The target is a bacterial XRE family transcriptional regulator.

Target sequence: MNMKVFFRNLIQRCTMTVNDAVAKRIAKLLAEKNMTQYRLEQLSGIQHGHMQWIMSGKSKTVTLSTVMMIAHGFGMTVLEFLNDDSFLYENLDVE

Starting nanobody, numbered sequentially along the chain: EVQLVESGGGLVQAGGSLRLSCVASGIILSRESNAWYRQPPGNERDWVATIIIDIPVQADSVKGRFTVSRDNAKNTLYLQMNSLEPEDTATYYCWDKGNAIWGQGTLVTVSS

A model of the two together, with the target as the first chain:
Amino acid sequence: MNMKVFFRNLIQRCTMTVNDAVAKRIAKLLAEKNMTQYRLEQLSGIQHGHMQWIMSGKSKTVTLSTVMMIAHGFGMTVLEFLNDDSFLYENLDVE
Amino acid sequence: EVQLVESGGGLVQAGGSLRLSCVASGIILSRESNAWYRQPPGNERDWVATIIIDIPVQADSVKGRFTVSRDNAKNTLYLQMNSLEPEDTATYYCWDKGNAIWGQGTLVTVSS
């Protein structure tokens, strides 16, 4: 039996992918700003299908350029967008 | 054996409500991300809602009407569907991201 696989399964209960951290941050900001996903799509220029892939959790990763577009759609710098505990390295499964 | 089993589908009148359940067996539902998708007749599977850790996220088309939740003690994912419309007619699938598995689906039919 592979003990690393066993411990990975336990740890996976507490970590999220980079995509999930981005989706979680988006969801929080949409709620805070009383804003729809559709409106964010308009402001960021991200295609609906791509935003759905992000929000649904289908992807494990997201490109920095996409994150920059999302931050722009919220009227934020990318640094302001990433300023959230979800992006702390210990909270992420980056592989 | 590892599987996700959906239940709670059926025929309902427009304006009605249903609660779907997805019970995981042989695995523990990952707390990372669990989702509901739906496939309308003759169409592709479309995203409905995801719960990320403890944060629910819904597609705009169902926001305010559908609520995703998870009961970790019961190893079960739920979808509460209110104010149902004929356009919500579809087979609803449960998806567990961490284990990369789908359920078999449960049919929801919303009539006028």
């Amino acid at each position: 039996m592979n003990m690393k696989v066993f411990f990975r399964n336990l740890i996976q209960r507490c970590t999220m992918t980079v995509n999930d951290a981005v989706a979680k941050r988006i969801a929080k900001l949409l709620a805070e700003k009383n804003m729809t996903q559709y409106r964010l799509e308009q402001l960021s220029g991200i295609q609906h299908g791509h935003m759905q892939w992000i929000m649904s959790g289908k992807s494990k990763t997201v490109t920095l350029s996409t994150v920059m577009m999302i931050a722009h759609g919220f009227g934020m710098t990318v640094l302001e967008f990433l300023n959230d505990d979800s992006f702390l390295y210990e909270n992420l499964d980056v592989e | 054996e590892v599987q996700l089993v959906e239940s709670g589908g059926g025929l309902v009148q427009a304006g009605g409500s249903l609660r779907l359940s997805c019970v995981a067996s042989g695995i523990i539902l990952s707390r990372e991300s669990n989702a509901w998708y739906r496939q309308p007749p003759g169409n592709e599977r479309d995203w409905v809602a995801t719960i990320i850790i403890d944060i629910p996220v819904q597609a705009d088309s169902v926001k305010g009407r559908f609520t995703v939740s998870r009961d970790n003690a019961k190893n079960t994912l739920y979808l509460q569907m209110n104010s149902l419309e004929p356009e919500d007619t579809a087979t609803y699938y449960c998806w567990d991201k961490g284990n990369a598995i789908w359920g078999q689906g449960t049919l929801v039919t919303v009539s006028s």

All structures and binding outcomes here are computed predictions, and none has been tested by experiment.

K97A is predicted to destabilize the complex severely. In the starting design, which serves as the template, K97 of the binder's CDR3 forms a salt bridge with the target's D20, hydrogen bonds to T17 and the backbone of G57 and S59, and packs against D20 and G57. Alanine has neither the reach nor the charge for this network, and the mutant cannot be placed reliably on the target.

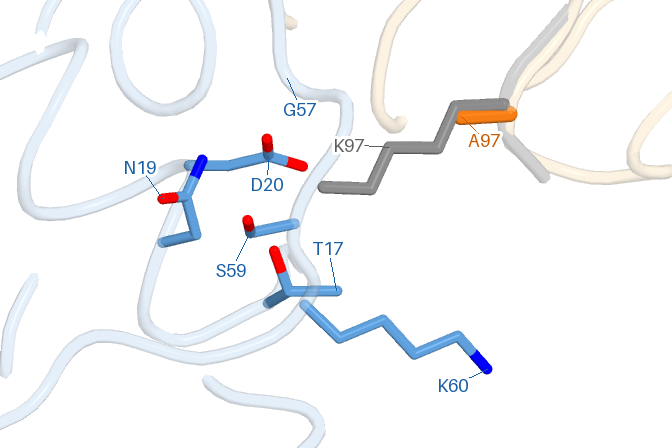
K97A laid onto the template's pose near target T17, D20, G57 and S59, with the old side chain gray, the new one orange and target residues blue. The close-ups each come from a single predicted structure, whose polar contacts are dashed; some don't hold up in repeat predictions, and the text doesn't count them.

Judged against the template, I28L confers little change in predicted binding. Neither side chain at this CDR1 position keeps a consistent contact with the target, although binder S33 gains a hydrogen bond to target D20. The template keeps I28.

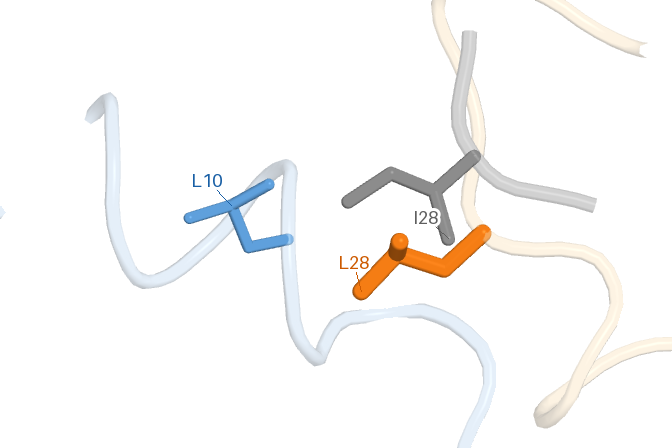
I28L near target L10, with the old binder laid onto the new pose.

The I52A form of the binder is expected to grip the target far less tightly. I52 in CDR2 lies against the target's helical residues D20, A23 and K24, and with alanine no dependable binding pose emerges. Even charged residues offer nonpolar carbon to pack against, and a methyl group is probably too small to cover that surface.

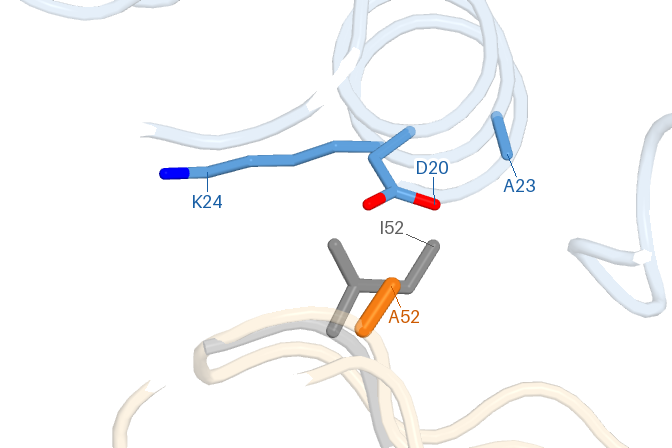
I52A beside target D20, A23 and K24.

The V57N variant roughly keeps its predicted affinity. Valine at this CDR2 position packs against target M55, while asparagine rests on target A27 instead. Trading one contact for another brings no clear benefit, so the template is unchanged.

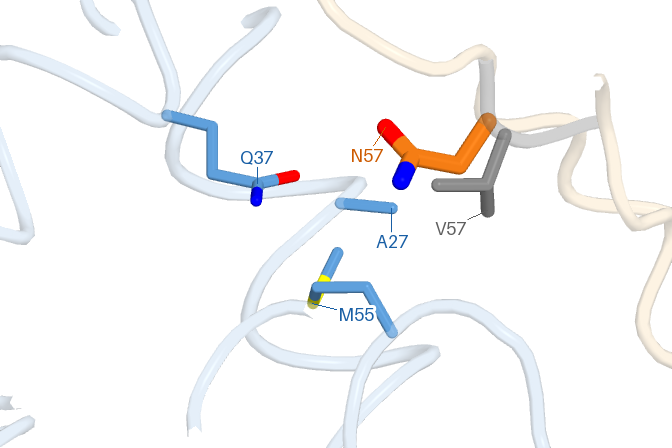
V57N among target A27, Q37 and M55.

N99I leaves the modelled complex about as stable as before. N99 in CDR3 has no persistent partner, and isoleucine only grazes target N9. A hydrophobic side chain usually needs to be buried to help, and the mutation is set aside.

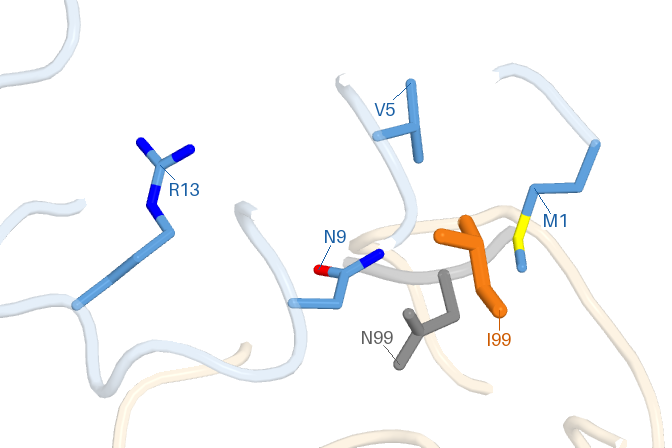
N99I near target V5, N9 and R13.

Compared with the template, I28E makes no appreciable difference to predicted binding. Glutamate, like isoleucine, finds no lasting contact, and binder S33 again picks up a hydrogen bond to target D20. The new charge has no salt bridge to show for it and is not adopted.

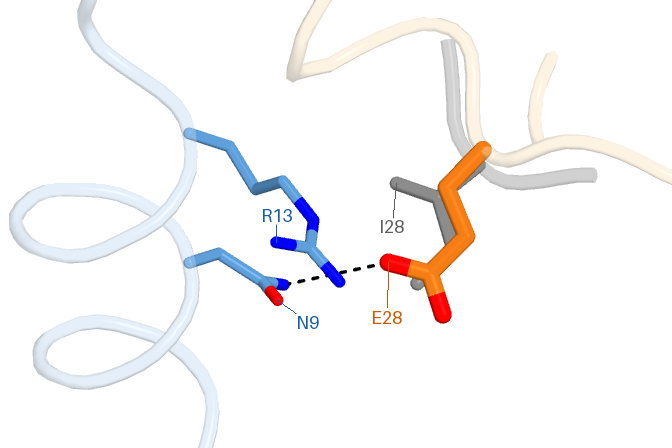
I28E near target N9 and R13.

The K97F form is predicted to hold the target much more weakly, and no credible pose is found. Phenylalanine supplies bulk, but it cannot pair with target D20 or donate side-chain hydrogen bonds to T17, G57 and S59. Together with K97A, this suggests that the site needs lysine's charged tip, beyond simply being filled.

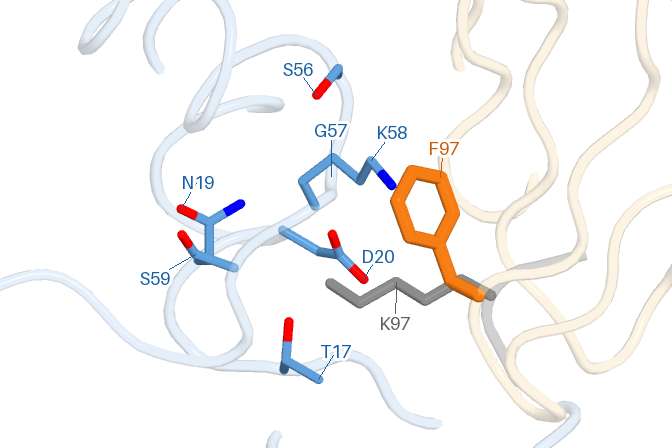
K97F laid onto the template's pose near target T17, D20, G57 and S59.

The S33Y variant retains about the same computed affinity. Serine at this CDR1 position only brushes target D20, whereas tyrosine packs on target G57 and the binder shifts. Binder E32 gains a salt bridge to target K24, and binder I52 and I53 gain packing on target A27 and K24, respectively. Meanwhile, binder Y37, W47 and T50 lose contacts with target K58, M55 and the S56 backbone. Gains and losses appear to cancel, and S33 stays.

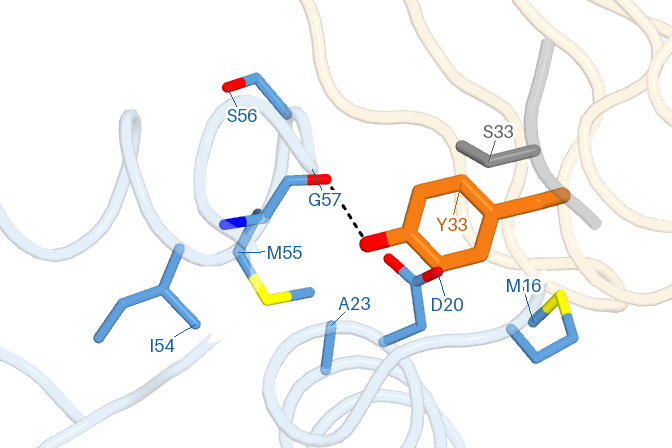
S33Y near target D20, S56 and G57.

I53D is predicted to stabilize the complex. Isoleucine at this CDR2 position makes only glancing contact with target T15, while aspartate packs against target K24 and forms a salt bridge with it. Binder R31 also gains a hydrogen bond to the target's C14 backbone, and the backbone of binder S33 gains one to target D20. R31 now lies near the like charge of K24, but the new pairings seem to outweigh that. The I53D mutant becomes the template.

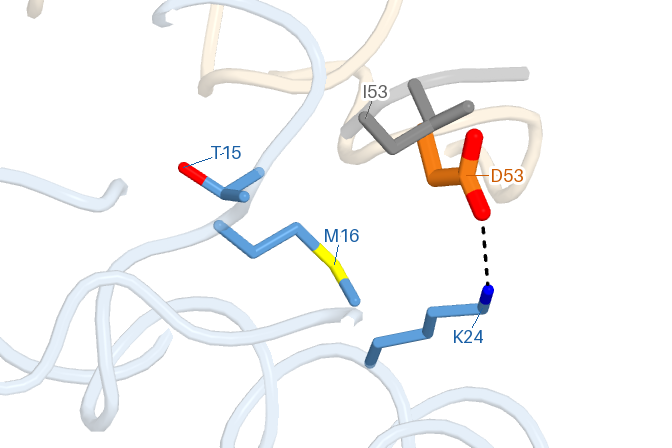
I53D with target T15, M16 and K24.

Against this new template, S33N confers diminished predicted binding. S33 hydrogen bonds to target D20 through both backbone and side chain, whereas asparagine keeps a side-chain bond and packs on D20 but loses the backbone bond. Binder R31 also lets go of target C14, as binder E32 takes up contacts with target R13 and C14. This rearrangement of CDR1 may account for the cost, and the mutation is dropped.

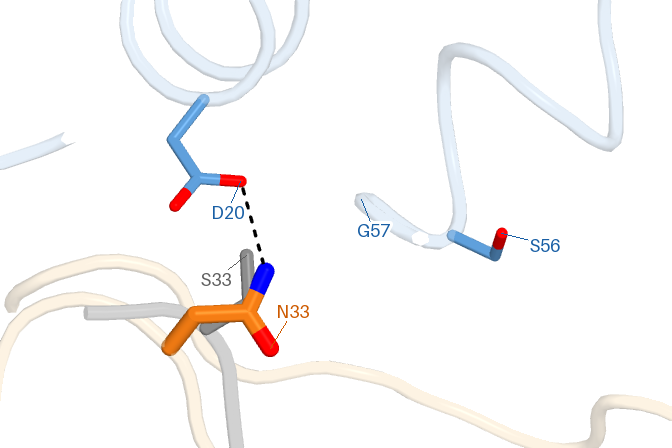
S33N beside target D20, S56 and G57.

The V57A form is expected to grip the target more tightly. Alanine gives up valine's packing on target M55 and only skims A27 and M55, so the local contacts do not explain the gain. Elsewhere, binder I28 and S30 pack on target R13 and Q12, and binder Y37 regains a hydrogen bond to target S56. The smaller residue may let the binder settle more closely. The template is now I53D/V57A.

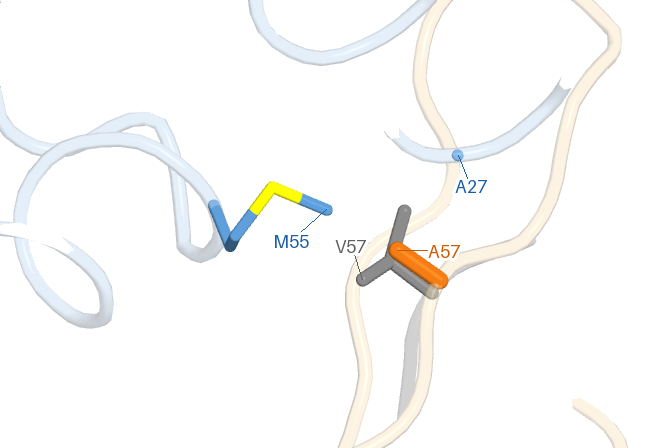
V57A near target A27 and M55.

The R31P variant loses a great deal of predicted affinity. R31 in CDR1 packs along the target from R13 to M16, makes a backbone-to-backbone hydrogen bond with Q12, and also bonds to N91 and the C14 backbone. Proline merely packs on Q12 and R13, and binder S33 loses its backbone bond to target D20. Proline both removes the long polar side chain and constrains the backbone, and either could be responsible. R31 is retained.

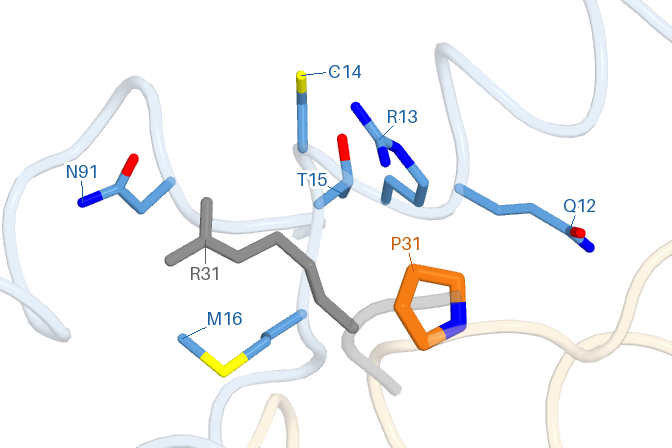
R31P along target Q12 through M16, with N91 nearby.

N99R leaves the complex's predicted stability essentially unchanged. Asparagine lightly touches target N9 and Q12, and arginine brushes only N9. Binder S30 and G98 lose contacts with target Q12, and binder R31 stops packing on target R13, with little apparent cost. The template stands.

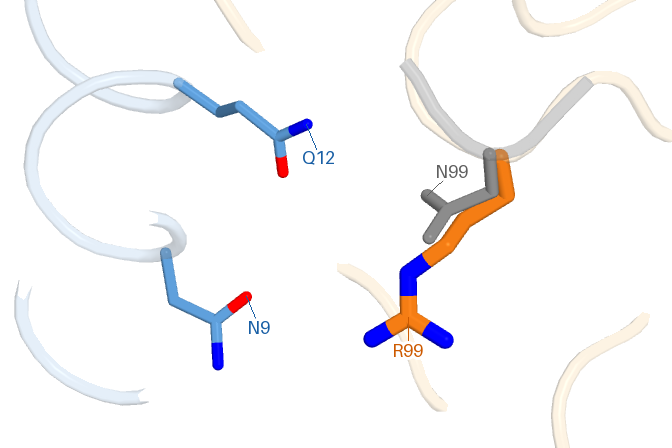
N99R near target N9 and Q12.

Measured against the template's prediction, I55V confers much the same binding. Both side chains at this CDR2 position pack on target K24 and K28, so isoleucine's extra carbon seems dispensable. With nothing gained, I55 remains.

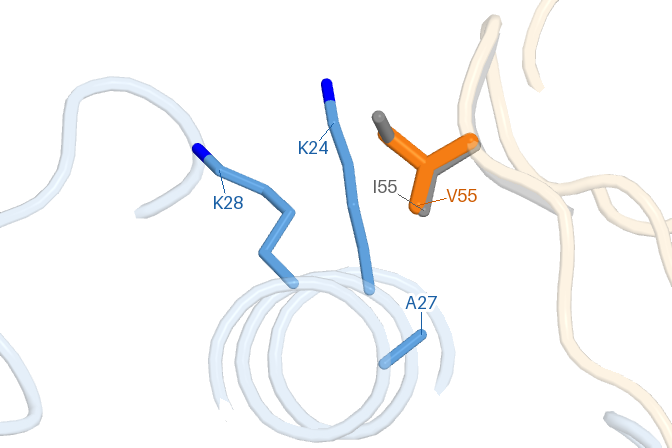
I55V beside target K24, A27 and K28.

The I28T form is modelled to grip the target about as tightly as the template does. I28 now packs on target R13, which threonine scarcely reaches, and binder S30 and G98 lose their contacts with target Q12. These contacts appear to contribute little, and the mutation is not carried forward.

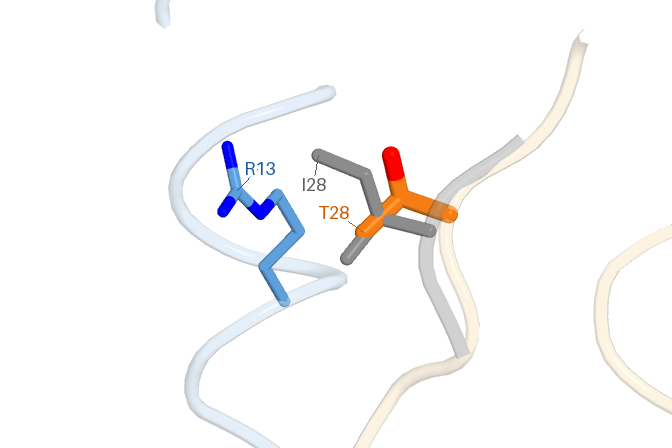
I28T beside target R13.

The S33A variant gains predicted affinity. Alanine keeps the backbone hydrogen bond to target D20 but gives up serine's side-chain bond, and binder I52 loses its packing on target A23. Contacts alone do not explain the improvement. One possibility is that the hydroxyl's bond does not repay the cost of shedding water, since a hydrogen bond is not automatically a net gain. The template becomes S33A/I53D/V57A.

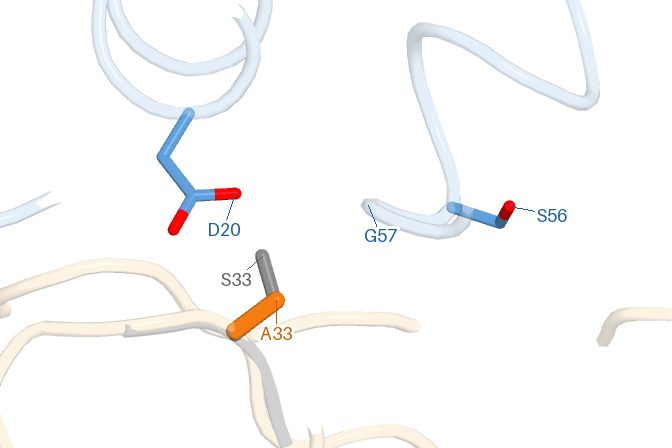
S33A beside target D20, S56 and G57.

On this template, N99R has little effect on the computed stability of the complex. Asparagine grazes target R8 and Q12, and arginine again just reaches target N9. The position seems too peripheral for the substitution to matter, and N99 stays.

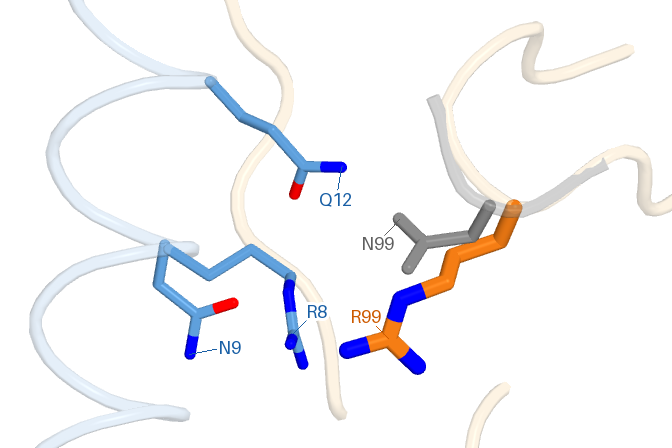
N99R near target R8, N9 and Q12.

Judged against the same template, I28T confers no clear change in predicted binding. This time threonine hydrogen bonds to target R13, replacing isoleucine's packing on that residue. The two kinds of contact appear to be worth about the same, and I28 is kept.

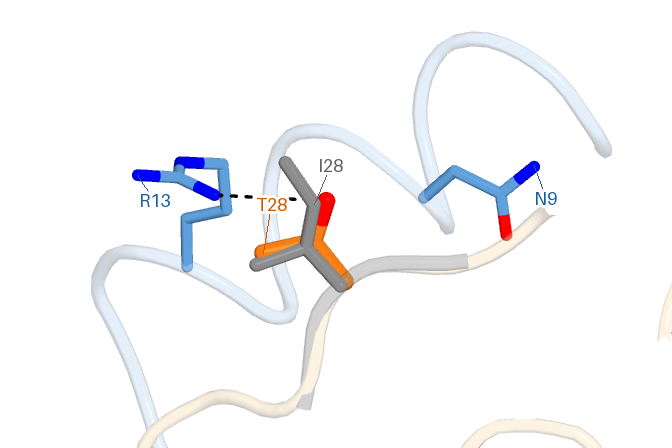
I28T near target N9 and R13.

The best design overall is S33A/I53D/V57A, which has a confidently modelled interface and is predicted to bind far better than the starting nanobody.

Final sequence: EVQLVESGGGLVQAGGSLRLSCVASGIILSREANAWYRQPPGNERDWVATIIDDIPAQADSVKGRFTVSRDNAKNTLYLQMNSLEPEDTATYYCWDKGNAIWGQGTLVTVSS

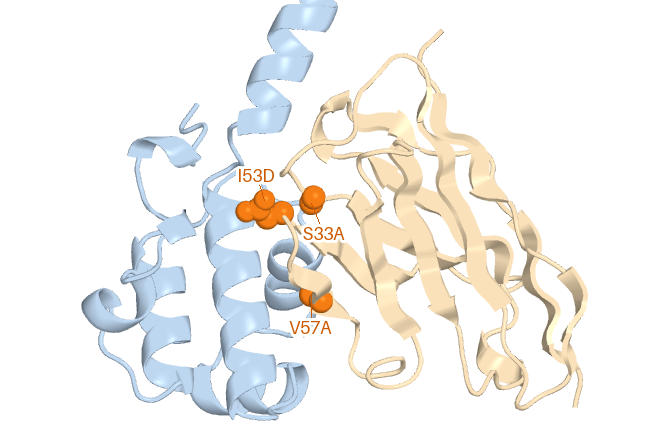
The final complex, with the target pale blue, the binder pale orange and the side chains changed by S33A/I53D/V57A as orange spheres.

Against this target, the predictions favor a binder anchored around the target's D20 and K24. Binder position 97 calls for lysine, which pairs with D20 and hydrogen bonds to T17 and the G57 and S59 backbone. Position 52 needs a substantial hydrophobic side chain such as isoleucine, and position 53 benefits from an aspartate that pairs with K24. In CDR1, arginine is preferred over proline at 31, where it runs along target Q12 to C14, and alanine does best at 33, where the backbone bonds to D20. Alanine is also favored at 57, for less evident reasons.

The modelled interface further rests on binder Y37, W47, T50, W95 and W102 against the target's Q52 to K58 stretch, and on binder D60 and K63 bonding to the target backbone between M35 and Y38. None of these binder residues is mutated here, so their individual importance is unknown.

The predictions argue against alanine or phenylalanine at binder position 97, alanine at 52, proline at 31 and asparagine at 33. Positions 28, 55 and 99 tolerate the substitutions tried but gain nothing from them.